# Side-chain swaps in a nanobody against a PilZ domain-containing protein

The target was a PilZ domain-containing protein from unclassified Candidatus Omnitrophota: MSEKRKFMRFDVAVEVEYMVPGNSAPIEGISVTRNLSREGMQITVNSKLVPGTELEIKLRIPEDVAPVYAKGDLVWVEKSEVKTESASGIKFTQMSPFDRNRILDHVYKEWVEQQIGQNTNAPRNK

The starting binder was a 126-residue nanobody: QVQLQESGGGLVQAGGSLRLSCAASERTFSINPMGWFRQGPGKEREFAAAINLNGGSTYYADSVKGRFTISRDNDKNTVYLQMNSLKPDDTAVYYCAASRSILLRRFLNEEFIDYWGQGTQVTVSS

A model of the two together, with the target as the first chain:
């Protein structure tokens, strides 16, 4: 369980602020994660952004007073010719091991809460 | 509660330099960015400079770009504004400001500033 938790990615809604650093009018926005793991997330971003863009990130974990600040790389952006925002995958590139564990704890908690809600007649571990 | 305390203001001749400091009473994970606004005689308070405490990106009003440099010392919970080539039009009360949102567009609008210092007077004589 603890080792598999380390790699967990789960459909968890966490509020995110993102911005592309710049001196005048940076591309920036507010989003909510579609999914989240210690290594990255899926959110919607401004459709003008392209893969390889570096982002400043603020994640607000609901039970925590302090947000998580990070940098990330935009790995992929879903193609859209008509939308102002597009689904994207982001990999965290600068985040402390402590903050990565804060993310894991939240993801695991949400996964556990989903299991309780779904009637967990799962077999006992052998 | 975060308290912001400015220092370093004073009287200086045109062409001179001053360095302002802003110390935060504590580093909270909820503060980012920090920066400076200023209010000249008979004018509305206006944005001067900001720094992202996580990534170190800096932002400047056009009126000060190239003459002012914002920097940080995270160990001291302090940001600095180095003001060079000062002009009489730079005469103002300078306010330290901090926000809970990383979005620049929110920081540029003073109604979204979460914490203000008491202000320090800078007077530039001709």
């Amino acid at each position: 369980m603890s080792e598999k938790r380390k790699f967990m990615r789960f459909d968890v809604a966490v509020e995110v602020e993102y911005m592309v650093p710049g001196n005048s009018a940076p591309i920036e926005g507010i989003s909510v994660t579609r999914n989240l793991s210690r290594e990255g997330m899926q959110i919607t971003v401004n459709s003008k952004l392209v893969p390889g863009t570096e982002l400043e990130i603020k994640l607000r974990i609901p039970e925590d007073v302090a947000p998580v600040y990070a940098k990330g790389d935009l790995v992929w952006v879903e193609k859209s010719e008509v939308k102002t925002e597009s689904a994207s995958g982001i990999k965290f590139t600068q985040m402390s091991p402590f903050d990565r564990n804060r993310i894991l704890d939240h993801v695991y908690k949400e996964w556990v809460e989903q299991q309780i809600g779904q009637n967990t007649n799962a077999p006992r571990n052998k | 509660q975060v308290q912001l305390q400015e220092s370093g203001g004073g009287l200086v001749q045109a062409g001179g330099s001053l360095r302002l400091s802003c110390a935060a009473s504590e580093r909270t994970f909820s503060i980012n960015p920090m920066g400076w606004f200023r209010q000249g005689p008979g004018k509305e308070r206006e944005f001067a400079a900001a720094i992202n405490l996580n990534g170190g990106s800096t932002y400047y009003a056009d009126s000060v770009k190239g003459r002012f440099t914002i920097s940080r010392d995270n160990d001291k919970n302090t940001v600095y504004l180095q003001m060079n080539s000062l002009k009489p039009d730079d005469t103002a009360v300078y306010y330290c400001a901090a926000s809970r949102s990383i979005l620049l567009r929110r920081f540029l609008n003073e109604e979204f500033i979460d914490y203000w210092g008491q202000g320090t007077q800078v007077t530039v004589s001709s």

Numbering runs sequentially along each chain, without an antibody scheme. All structures and binding effects here were computed, not measured.

The site covered target strands carrying Glu17, Glu28, Glu56 and Tyr69, plus nearby loops. The binder's CDR3 made backbone hydrogen bonds to target Glu17, Glu28 and Lys58, with its own Ile102, Leu103 and Leu104 packed alongside. In CDR2, Asn54 hydrogen-bonded to target Glu56, and Tyr59 rested on target Gly22 and Asn23.

Each mutant was built from and compared with the best design so far, called the reference.

## S30F/R105G/R106I

After S30F/R105G/R106I, the binder was predicted to hold the target far more loosely than the starting design did. No reliable pose emerged. Binder Arg105 had formed hydrogen bonds and a salt bridge with target Glu28, while the other two positions only grazed the target. Glycine may have made CDR3 too flexible, though its effect was not isolated.

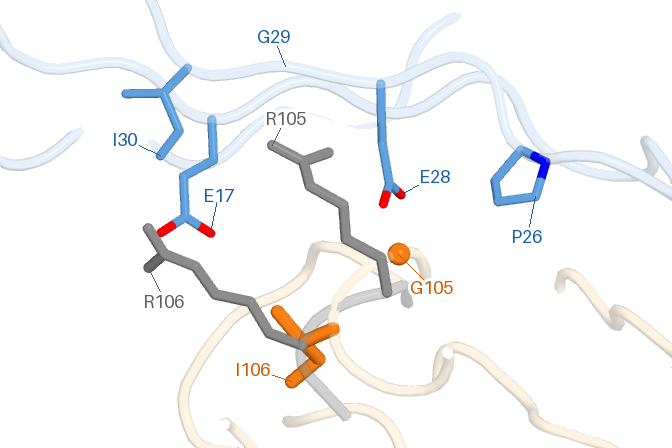
R105G and R106I near target Glu17, Glu28 and Ile30, with old side chains gray, new ones orange and target residues blue. Throughout, dashed lines are the polar contacts of just the one model drawn; only those that persist from model to model count as bonds in the text.

## G55S/L104F

G55S/L104F was classed as affinity-enhancing in the prediction and became the reference. The new Ser55 hydroxyl bonded to target Glu56, as did binder Asn52 and Ser57, replacing the bond from Asn54. Binder Phe104 kept leucine's contacts with target Pro26 and Glu28, while Arg105 lost its salt bridge. Surrounding a carboxylate with hydrogen-bond donors plausibly helped, but the swaps came together.

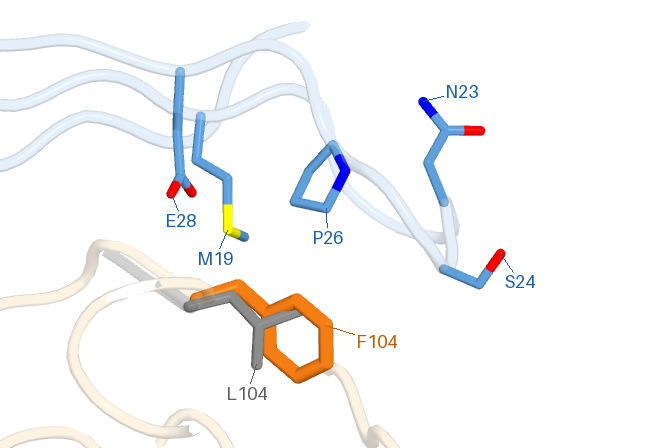
L104F beside target Ser24, Pro26 and Glu28.

## I31H/Y59M/L103F

The expected effect of I31H/Y59M/L103F was much weaker binding. The binder could not be placed with confidence. Its Leu103 had fitted among target Glu17, Glu28, Gly29 and Ile30, where a rigid ring may be too bulky. Tyr59's packing on target Met19 and Ile31's light touch on target Tyr69 were also at stake.

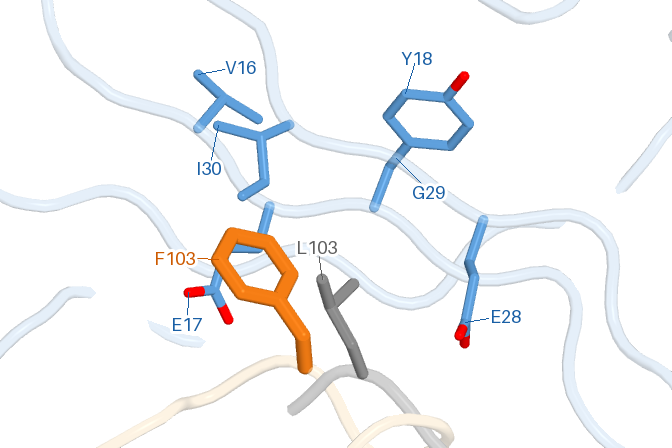
L103F, overlaid on the reference pose, among target Glu17, Glu28 and Ile30.

## N32G/F104W

The model estimated that N32G/F104W diminished binding. Trp104 preserved the contacts with target Pro26 and Glu28, but Gly32 gave up packing on target Tyr69. Binder Phe29 and Asn54 lost their hold on that tyrosine too, suggesting that Asn32 supported the patch. New links from binder Arg100 to target Tyr69 and from Arg106 to target Glu17 apparently did not compensate.

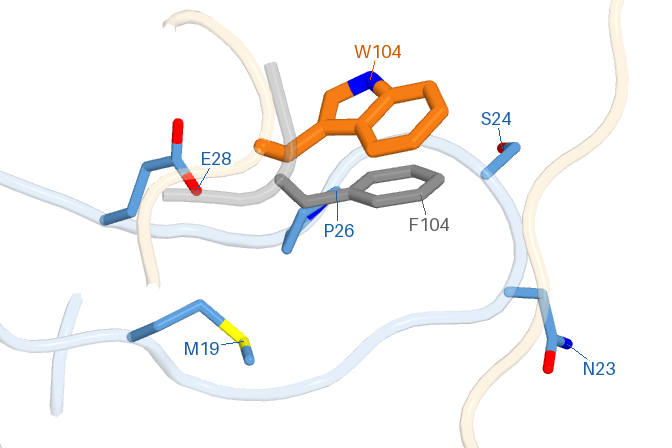
F104W beside target Ser24, Pro26 and Glu28.

## N32W/R100Y/I102N

With N32W/R100Y/I102N, the modelled grip was far looser than the reference's. There was no dependable pose. Binder Ile102 had lain against target Glu17, Ile57, Lys58 and Tyr69, and polar asparagine probably suited their carbon-rich surfaces poorly. The large rings introduced at 32 and 100 could also have interfered.

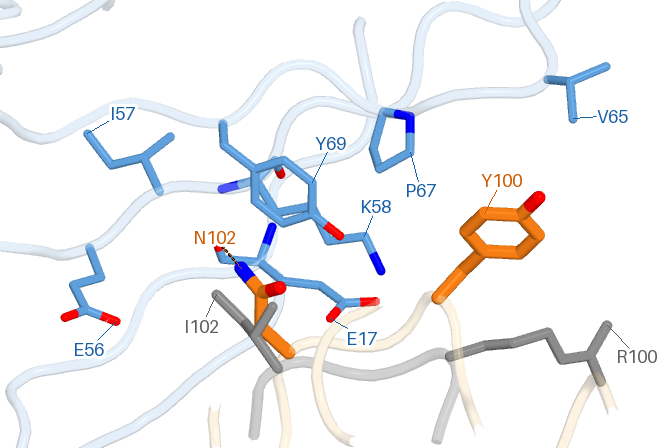
I102N and R100Y near target Glu17, Lys58 and Tyr69.

## F29Y/N52R/R106W

The prediction classed F29Y/N52R/R106W as strongly affinity-reducing. It left the binder's placement uncertain. Although arginine complements target Glu56 in charge, it may have been too long to replace Asn52's hydrogen bond. The other swaps added a hydroxyl to the ring that had packed on target Ala66 and put a bulky indole at the interface's edge.

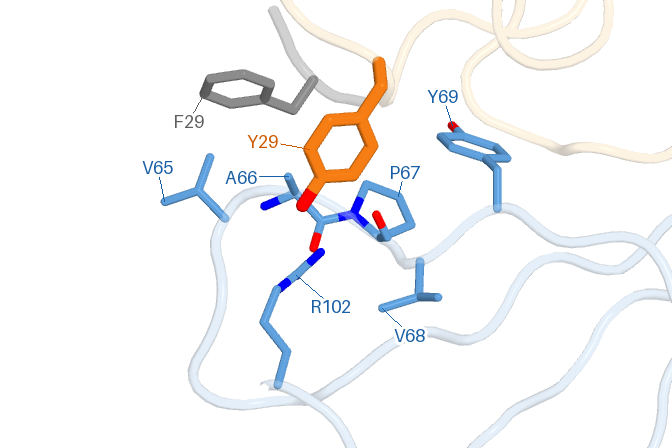
F29Y, overlaid on the reference pose, near target Ala66 and Tyr69.

## I102L/R106L

I102L/R106L was expected to make binding much weaker. No convincing complex formed. Leucine is as hydrophobic as isoleucine but branches farther from the backbone, so shape may matter against target Ile57 and Tyr69. Alternatively, binder Arg106, despite its scant contact, may have supplied useful charge near the acidic strands.

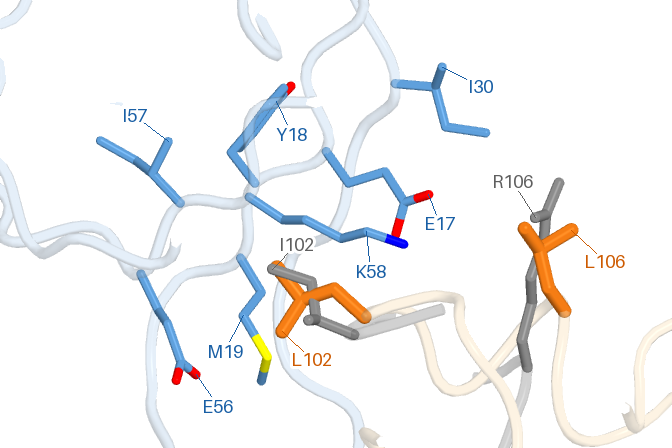
I102L and R106L near target Glu17, Ile30 and Ile57.

## N54Y/R100E/R105N

By the model's estimate, N54Y/R100E/R105N boosted binding, and it became the reference. Tyr54 extended asparagine's packing on target Tyr69 to Ala70 and hydrogen-bonded to the target's Gln94 backbone. Asn105 added hydrogen bonds to target Glu28 and the Pro26 backbone. Glu100 kept the bond to target Lys58, which used the binder's backbone and so could survive a charge reversal.

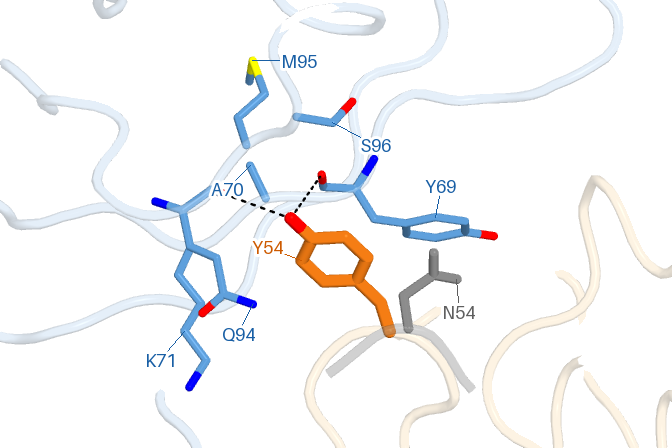
N54Y beside target Tyr69, Ala70 and Gln94.

## Y59G/L103Y/R106Q

After Y59G/L103Y/R106Q, the predicted hold was much looser than the reference's. No trustworthy pose was found. Gly59 removed the ring that had covered target Met19 and Gly22, and Gln106 removed a peripheral charge. Tyr103 again put an aromatic where leucine had fitted against target Glu17 and Ile30, possibly crowding them.

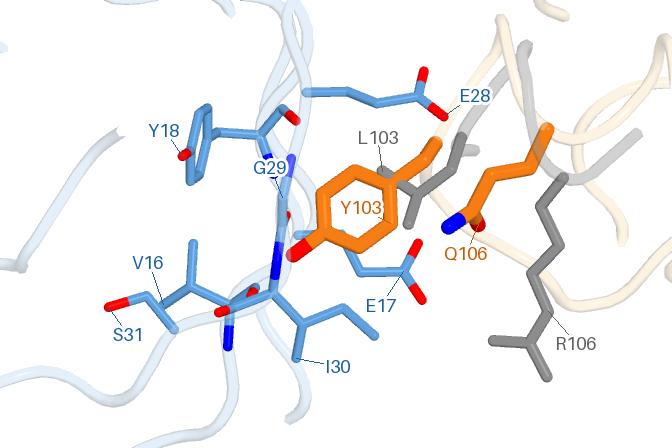
L103Y and R106Q, overlaid on the reference pose, near target Glu17, Glu28 and Ile30.

## S55T/Y59F/R106D

S55T/Y59F/R106D was computed to be strongly affinity-reducing. Thr55 still bonded to target Glu56 and also reached Lys71, while Phe59 kept target Met19 but lost Gly22. Binder Tyr54 and Asn105 lost their bonds to the target backbone. Asp106 only brushed target Glu28, but repulsion between the two acids may help explain so large a drop.

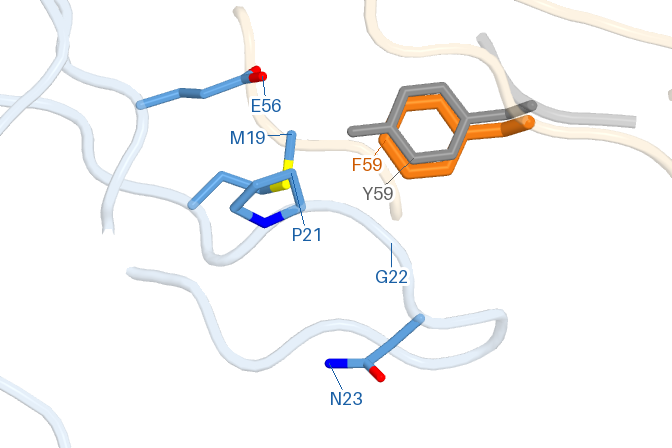
Y59F beside target Met19 and Gly22.

## Y54N/N105R

The predicted effect of Y54N/N105R was weaker binding. Asn54 scarcely reached target Tyr69 and Ala70 and missed Gln94, while Arg105 lacked asparagine's extra bonds to target Pro26 and Glu28. Because Glu100 stayed, this reversal supported the value of the Tyr54 and Asn105 pair without separating the two.

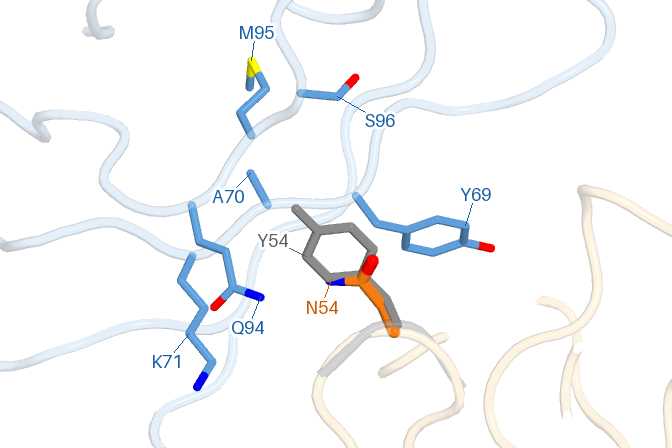
Y54N beside target Tyr69, Ala70 and Gln94.

## Y59L/S101T

The model estimated that Y59L/S101T left binding about unchanged, so the reference stayed. Thr101 retained a hydroxyl and the hydrogen bond to target Glu17. Leu59 leaned on target Ser24 instead of Met19 and Gly22. Binder Ser57 gained target Pro21 as Leu103 lost target Gly29, seemingly an even trade.

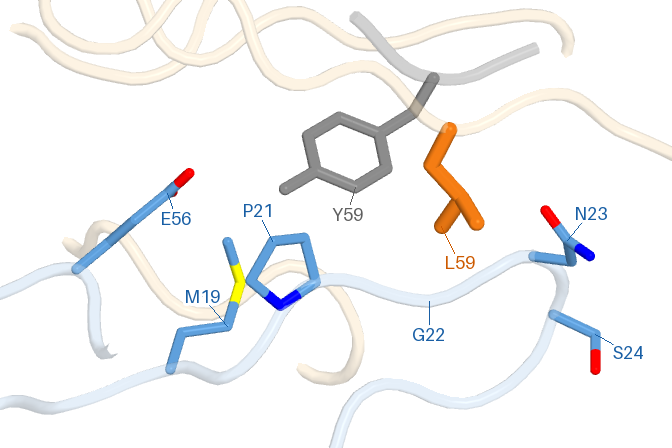
Y59L near target Met19, Gly22 and Ser24.

## N32F/Y54A/S101H

With N32F/Y54A/S101H, the binder was predicted to hold on far more loosely than the reference. Phe32 still met target Tyr69 and His101 still bonded to target Glu17, but Ala54 lost tyrosine's packing and hydrogen bond, a plausible cost. The pose shifted, giving binder Glu100 and Ile102 new contacts while separating Phe29 from target Ala66 and breaking Asn105's bond to target Pro26.

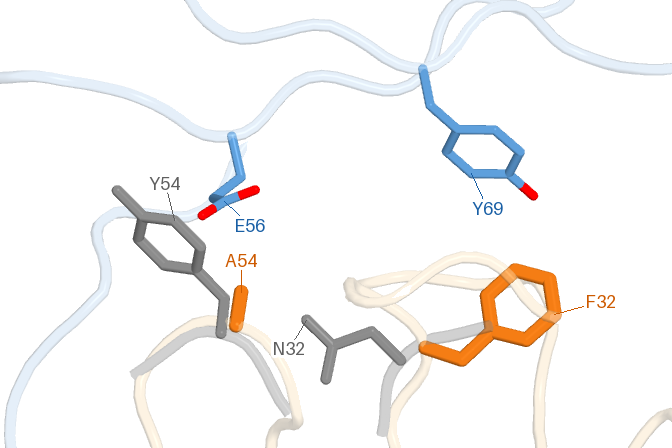
Y54A and N32F near target Glu56 and Tyr69, with the reference overlaid on the new pose.

## F29M/F104L/N105S

F29M/F104L/N105S was predicted to be affinity-enhancing and became the reference. Met29 kept the packing on target Ala66 and added a backbone hydrogen bond to target Tyr69. Leu104 matched phenylalanine's contacts, so a ring seemed unnecessary there. Ser105 kept the hydrogen bonds to target Glu28 but lost its packing there and the bond to target Pro26. The contacts alone did not clearly explain the gain.

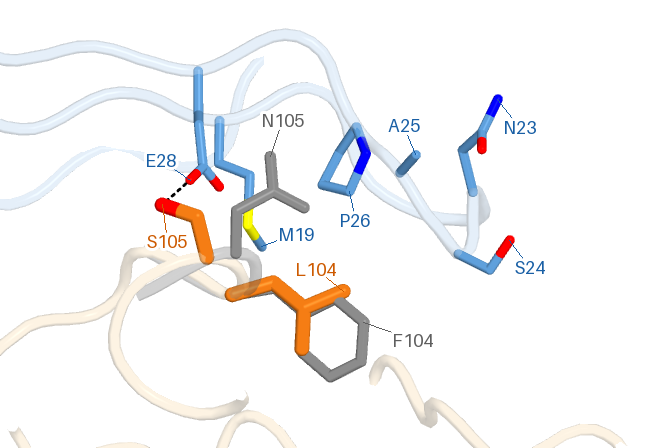
F104L and N105S beside target Ser24, Pro26 and Glu28.

## S30K/Y59G/S101L

The expected result of S30K/Y59G/S101L was much weaker binding. The pose was unresolved. Leucine's side chain could not replace Ser101's hydrogen bond to target Glu17, and Gly59 had no side chain to lay on target Met19. Lys30 may also have brought unwelcome positive charge near target Lys58.

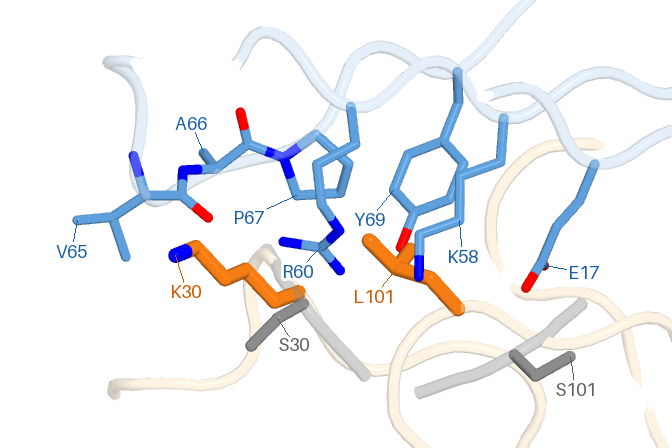
S101L and S30K, overlaid on the reference pose, near target Glu17, Lys58 and Tyr69.

## The final design and what the target wants

The best design came from the F29M/F104L/N105S mutant and differed from the start by F29M/N54Y/G55S/R100E/R105S. Its interface was confidently modelled, and its predicted binding was far better than the starting design's.

Final sequence: QVQLQESGGGLVQAGGSLRLSCAASERTMSINPMGWFRQGPGKEREFAAAINLYSGSTYYADSVKGRFTISRDNDKNTVYLQMNSLKPDDTAVYYCAASESILLSRFLNEEFIDYWGQGTQVTVSS

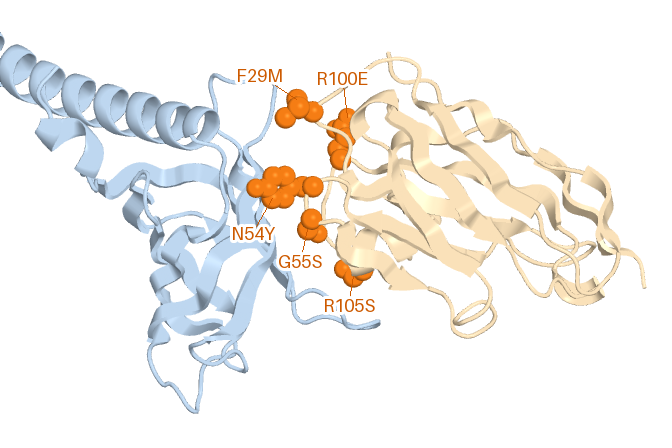
The final complex, with the target pale blue, the binder pale orange and side chains that differ from the start as orange spheres.

The predictions favored a CDR3 whose backbone bonded to target Glu17, Glu28 and Lys58, with aliphatic Ile102, Leu103 and Leu104 providing the packing. They also favored small, neutral donors facing the target's glutamates: serine or threonine at 101 for Glu17, serine or asparagine at 105 for Glu28, and Asn52, Ser55 and Ser57 around Glu56. Near target Tyr69, the preferred binder set was Met29, Asn32 and Tyr54.

The swaps to avoid are less certain, since none was tried alone. The predictions disfavored mutants that replaced binder Ile102 or Asn32, put a ring at 103, shrank Tyr54 or left glycine at 59. Every mutant lacking Arg106 also fared far worse, so the predictions favored keeping that charge beside this acidic site, however little it touched.